Client: The target is an insect (Neoptera) 2'-phosphotransferase, or possibly one domain of it: MSTNDVFLSKTLSWLLRHSAATEGLSLTPEGFAPVSEVLNHRQLRGKFTVEDIQRIVESNNKQRFFLRQNGAILEIRANQGHSMQVTELELASYLNDPNVDVVHGTFFRNLDAIKRIGLSRMSRNHIHFTRDLALIRKNVQVLIYIDVAKALSDGIKFYMSSNGVILSPGNEKGILEPKYFWKIVKR

My starting minibinder is: NEIELTDDELLVILKILQVELKESIDYRHDKLYKGESDEEDNKITDMAFDMLDEVNDKIYDLEN

Predicted starting complex, target first:
Amino acid sequence: MSTNDVFLSKTLSWLLRHSAATEGLSLTPEGFAPVSEVLNHRQLRGKFTVEDIQRIVESNNKQRFFLRQNGAILEIRANQGHSMQVTELELASYLNDPNVDVVHGTFFRNLDAIKRIGLSRMSRNHIHFTRDLALIRKNVQVLIYIDVAKALSDGIKFYMSSNGVILSPGNEKGILEPKYFWKIVKR
Amino acid sequence: NEIELTDDELLVILKILQVELKESIDYRHDKLYKGESDEEDNKITDMAFDMLDEVNDKIYDLEN
Repeated sequence: MSTNDVFLSKTLSWLLRHSAATEGLSLTPEGFAPVSEVLNHRQLRGKFTVEDIQRIVESNNKQRFFLRQNGAILEIRANQGHSMQVTELELASYLNDPNVDVVHGTFFRNLDAIKRIGLSRMSRNHIHFTRDLALIRKNVQVLIYIDVAKALSDGIKFYMSSNGVILSPGNEKGILEPKYFWKIVKR
Repeated sequence: NEIELTDDELLVILKILQVELKESIDYRHDKLYKGESDEEDNKITDMAFDMLDEVNDKIYDLEN
């Protein structure tokens, strides 16, 4: 990879993974920004083209970036760390059975906020749950059981990954509201 | 290889580390922009991003 390609790649990582907000770059909740907006950034403007972006994305053996076409707009995202977020969701199966246990483990210090606001995906793409209590770390203090039937009927989606993790994007705000908590257990 | 920490102690440590990792990334990006970075700087930046991802995930788990 050329010196210019290294500079482009590292600047993309810096912008997309770390400095987007401070540099005035608007990311979607999934982490995408328009390539045109990225290439117009003060450190890149006039130096690189869309073809340079495409080459970096295709040649990167660690798959640091993902390109997508959103209508007429070409968008780019950084895959964080060894992130498999898009790939993991693509491999996950859709969960339609309301009888599968969907449990979130947490701590007492979080419980008041969770009861008030709900479970938030925050900076992640999904809220994480498990179906198997044995997979929950021993130091977890609180188990929140989800009313899966109610959540599914309200249009909340759940996915089960190949490793048994259950994922949900929550509602349009990225939240699974407290009305879906049917049992809260202290342990 | 295990260190026993309360969840509150762990959260404090993780937030300190989060700040230090962010500062390291900014410091080395400034070097990159000035044409002063080398291969070691690039490796440290890659590692800092990987560690920051893990730190952010652990902070999320402790706060949720």

Where does it sit?

Consultant: Its two helices lie across target F7, K10, W14, R17 and H18, and the second continues past G81 and R124 toward R109 and N110. The site mixes aromatic rings with many positive charges. All structures and binding effects here are computed, not observed.

Client: What happens with H29V, D57E, L62Q and E63N in the binder?

Consultant: Predicted affinity falls. The binder shifts, and V29 meets target F7 and K47 in place of T11, W14 and Q43. E57 still pairs with target R124, but the backbone hydrogen bonds from binder positions 62 and 63 to R109 and N110 disappear. We keep the start as the working design.

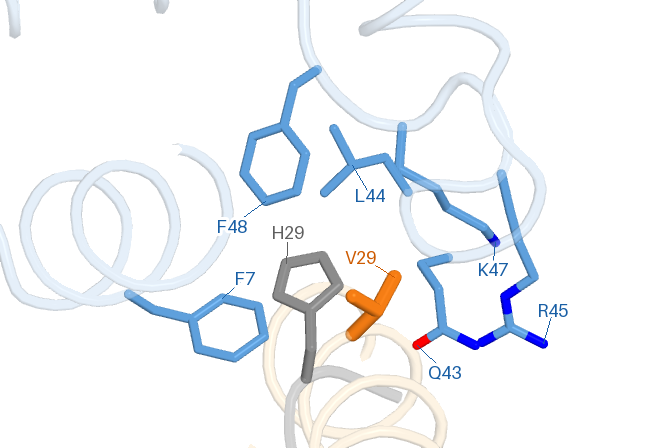
H29V near target F7, Q43 and K47, with the old binder overlaid on the new pose, the old side chain gray, the new orange and target residues blue. Only one of the repeated predictions is pictured each time, with dashes for its possible hydrogen bonds; a bond that most other predictions lack is treated as absent in the text.

Client: And I25T, D50E and E63I?

Consultant: That design ranks far lower, with no reliable placement. Binder I25 rests against target H18, and threonine offers less nonpolar surface, but the contacts cannot single out a cause.

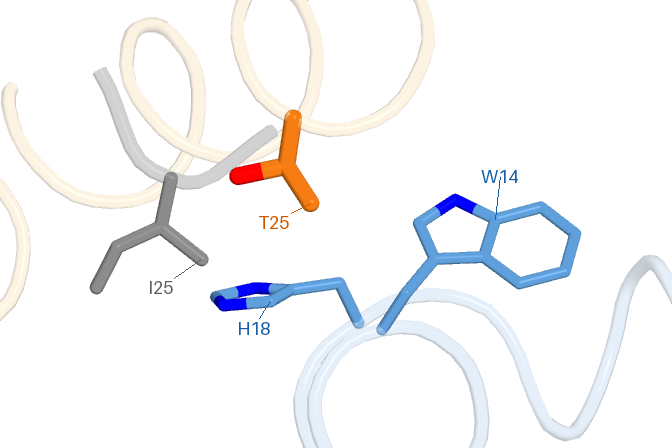
I25T beside target W14 and H18.

Client: What about D7E, L32V and E63M?

Consultant: Predicted affinity falls sharply. The original residues pair with target R109, cover F7 and K10, and bond to N110, respectively. The variant's position is too uncertain to say what replaces those contacts.

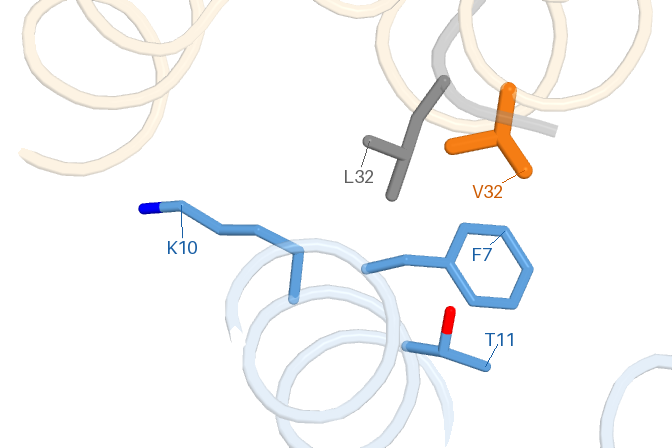
L32V, overlaid on the earlier pose, near target F7, K10 and T11.

Client: Suppose I make D53V, Y60F and N64A.

Consultant: It ranks lower. Valine cannot form binder D53's salt bridge with target R17. F60 lacks the hydroxyl that could bond to target S120's backbone, and both it and A64 lose steady contact as the binder moves.

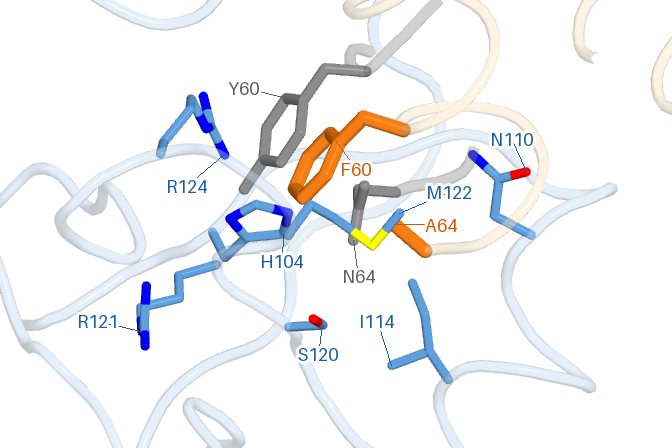
N64A and Y60F, with target H104, S120, M122 and R124.

Client: How about D26Q, H29W and L62I?

Consultant: Predicted affinity falls. Q26 preserves the hydrogen bonds to target W14 and H18, while W29 reaches F7 but loses the hydrogen bond to Q43. I62 leaves target F107, and binder D46 loses R64. These losses may outweigh the larger ring's coverage.

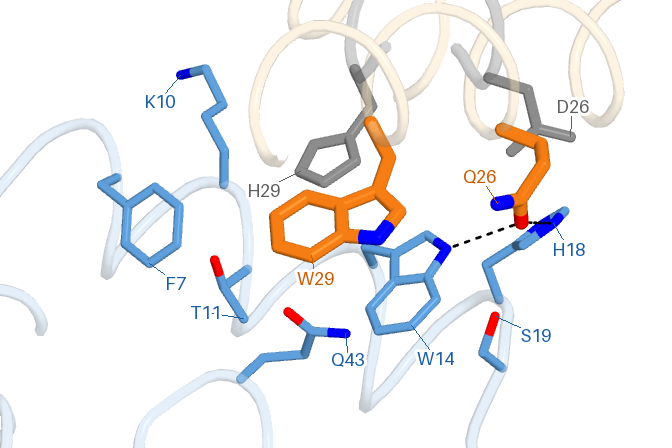
H29W and D26Q near target F7, W14, H18 and Q43.

Client: D26Q, L32M, D46I and F49D?

Consultant: The design ranks lower. D49 finds salt bridges with target R17 and R64, and M32 keeps leucine's partners. However, Q26 loses target H18, and nonpolar I46 gives up the bridges to K10 and R64, a plausible cost on this positive surface.

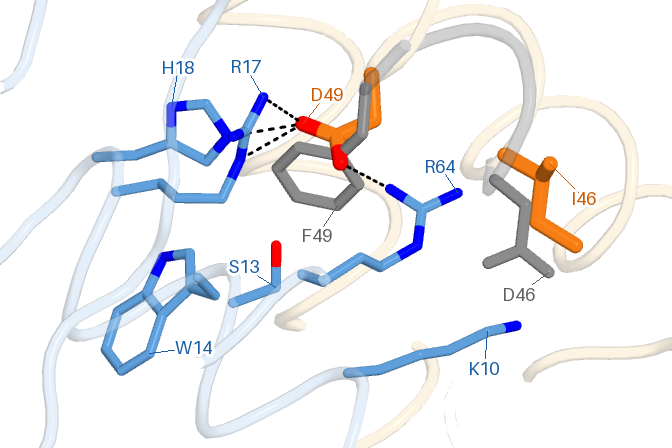
F49D and D46I facing target K10, R17, H18 and R64.

Client: What do D7Y, F49A and L62Q do?

Consultant: Predicted affinity falls steeply, and no dependable pose emerges. Tyrosine removes the charge facing target R109, and alanine probably cannot fill the space binder F49 occupies against S13, R17 and H18.

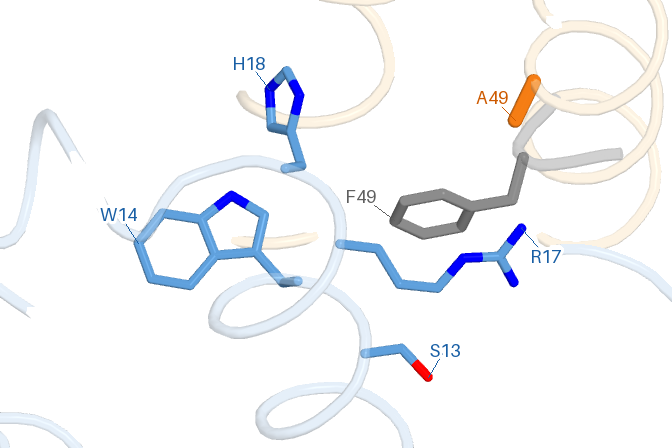
F49A, overlaid on the earlier pose, beside target S13, R17 and H18.

Client: Consider D46E, D53W and L62V.

Consultant: This ranks much lower, with the binder's placement unresolved. Binder D53 sits against target Q80 and G81 while pairing with R17. Tryptophan removes that charge and may be too bulky there.

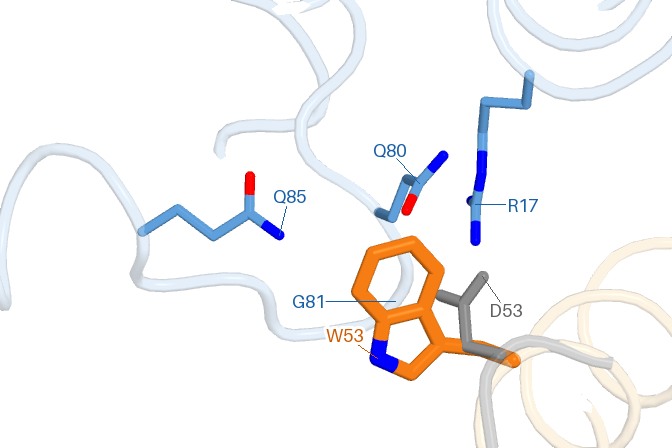
D53W, overlaid on the earlier pose, near target R17, Q80 and G81.

Client: And S24T, E36K and F49E?

Consultant: Predicted affinity is about unchanged. Binder positions 24 and 36 make no steady target contact. E49 retains the ring's neighbors, adding a salt bridge to target R17 and hydrogen bonds to S13 and H18. Binder K22 and D26 lose H18, perhaps offsetting that. The start remains the working design.

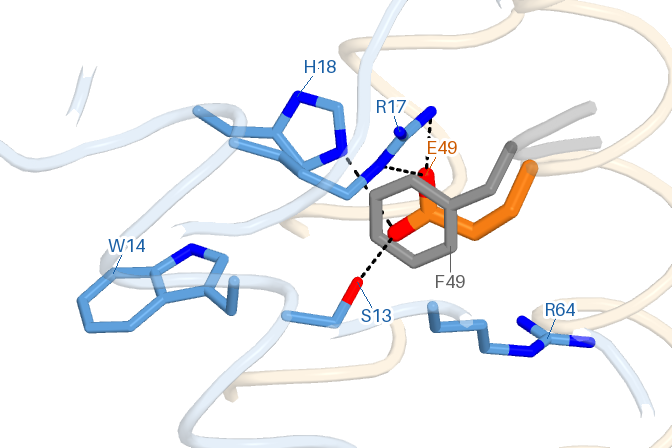
F49E among target S13, R17 and H18.

Client: What about L11R, D46N and Y60M?

Consultant: It ranks far lower. Binder R11 brings a positive charge close to target R109, likely causing repulsion. N46 trades two salt bridges for a hydrogen bond to target K10. M60 still touches M122 and R124 but loses the bond to S120.

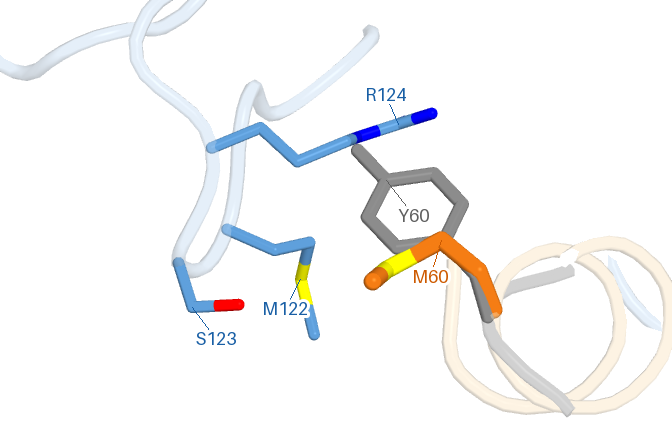
Y60M near target M122 and R124, with the old binder overlaid on the new pose.

Client: Suppose I combine H29V, Y33W, F49E and N64Q.

Consultant: Predicted affinity rises, and this becomes the working design. V29 touches target W14, while W33 spreads across F7, T11, W14 and Q43, possibly using room the smaller valine frees. E49 again bridges to target R17. Q64 keeps its backbone bonds to target H104 and T106 and also reaches S120 and M122. No single mutation can take the credit.

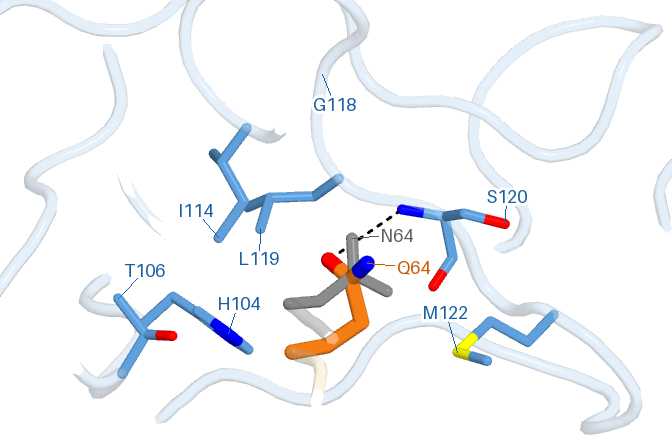
N64Q with target H104, T106, S120 and M122.

Client: From there, D7E, I25V and T45F?

Consultant: The design ranks higher, so all three carry forward. The longer E7 keeps the bridge to target R109 and adds contact with F107 and a hydrogen bond to N139. F45 extends threonine's K10 contact to W14, suggesting useful aromatic packing. V25 only grazes target H18, where isoleucine made firmer contact.

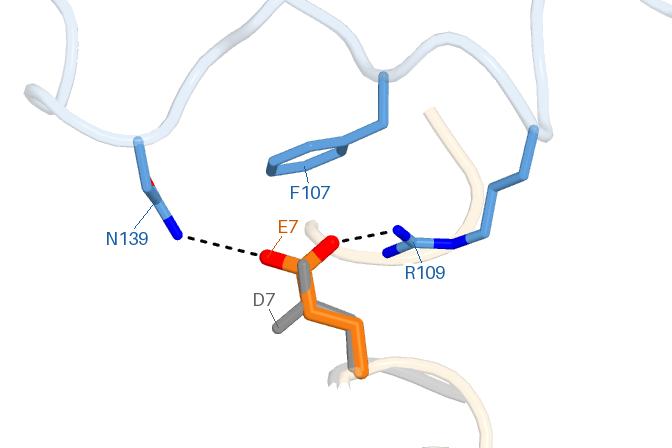
D7E beside target F107, R109 and N139.

Client: How do E7A, N42Q, E49T and Y60R fare?

Consultant: Predicted affinity falls. Q42 still touches target K10, but A7 and T49 give up the bridges to R109 and R17. R60 loses tyrosine's contacts, perhaps repelled by target R121 and R124. The pose moves, and binder D57 loses R124 too.

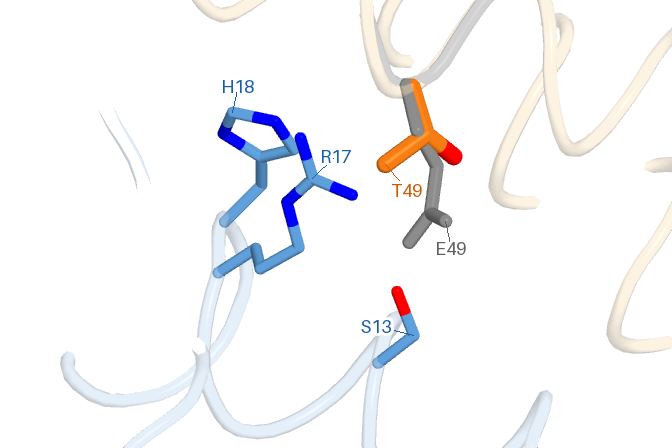
E49T near target S13, R17 and H18, with the old binder overlaid on the new pose.

Client: And L32V, E54K and N56K?

Consultant: That ranks much lower, without a trustworthy pose. Binder L32 touches target F7, while E54 and N56 have no steady partners. Old contacts explain little, though adding lysines near a positive surface may be unfavorable.

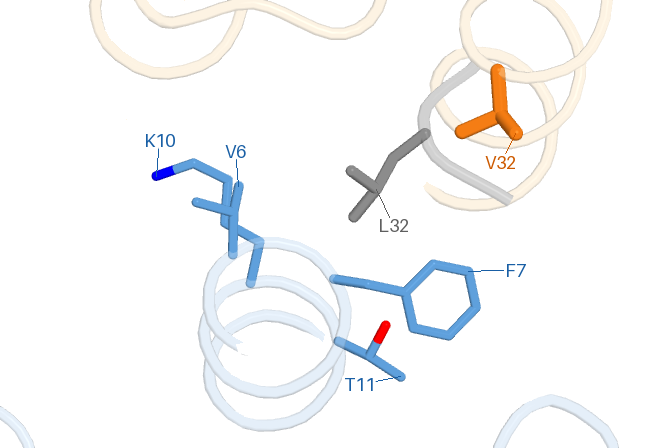
L32V, overlaid on the earlier pose, near target V6, F7 and K10.

Client: What about D26E, D46T and E49I?

Consultant: Predicted affinity falls markedly. E26 adds a hydrogen bond to target H18, but T46 and I49 surrender the salt bridges to K10 and R17. I49 also loses the bonds to S13 and H18, and its nonpolar contact apparently cannot compensate.

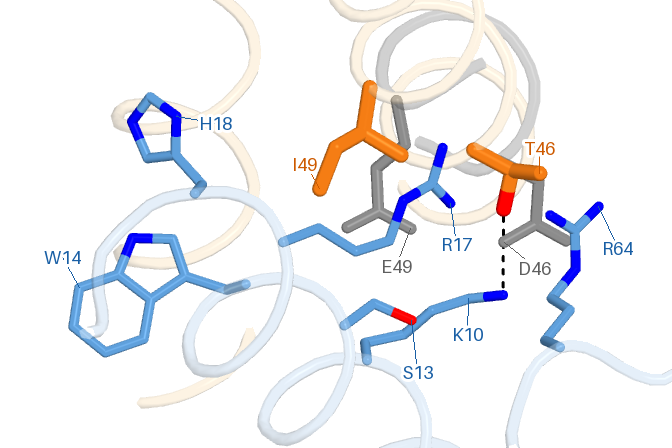
E49I and D46T facing target K10, S13, R17 and H18.

Client: And K22V, L32V and L52I?

Consultant: It ranks higher and becomes the working design. V22 settles against target H18, which lysine only brushed, and I52 keeps leucine's contact with that ring. V32 touches target K10 as well as F7. L32V is evidently tolerable here, suggesting its earlier losses owe more to the accompanying mutations or background.

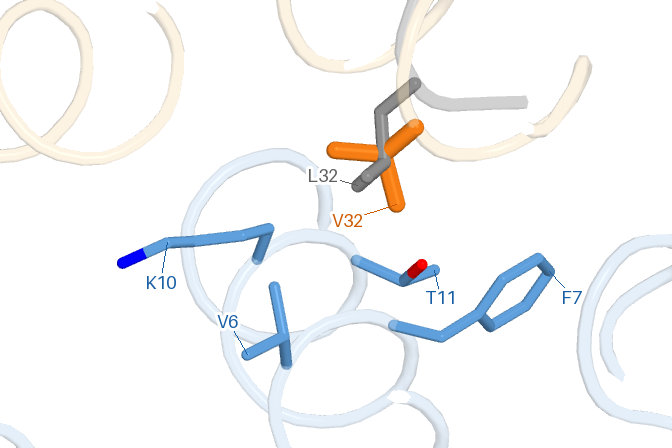
L32V beside target F7 and K10.

Client: Which design is best overall?

Consultant: This last one, which ranks far higher than the start and has a confidently predicted interface. It carries D7E, K22V, I25V, H29V, L32V, Y33W, T45F, F49E, L52I and N64Q: NEIELTEDELLVILKILQVELVESVDYRVDKVWKGESDEEDNKIFDMAEDMIDEVNDKIYDLEQ

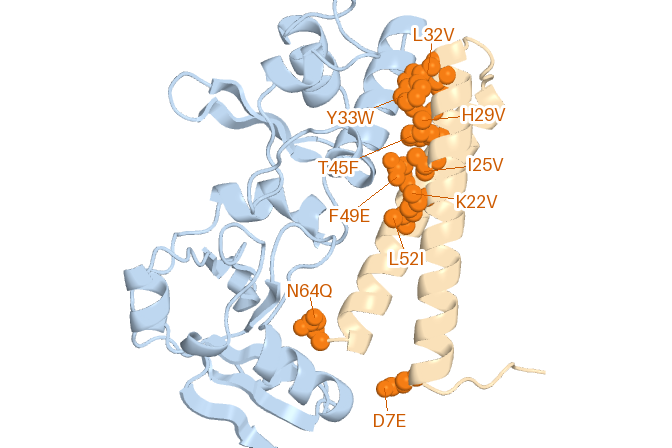
The final complex, with the target pale blue, the binder pale orange and side chains that differ from the start as orange spheres.

Client: So what does this target want from a binder?

Consultant: The predictions favor acids facing its positive charges: binder E7 with target R109, D46 with K10, E49 and D53 with R17, D50 with K62 and R64, and D57 with R124.

They also favor compact nonpolar side chains at binder 22, 25 and 52 around target H18, and valines at 29 and 32 alongside aromatic W33 and F45 over the F7, K10 and W14 patch. Binder D26 supplies a hydrogen bond to W14, and Y60 lies against R124. Backbone bonds from binder 62 to 64 hold the tail to target R109, N110 and T106.

They discourage adding positive charge near the site, stripping the acid from binder 7, 46 or 53, and replacing Y60, L62 or E63. Mutations always come in groups here, so each preference is an inference.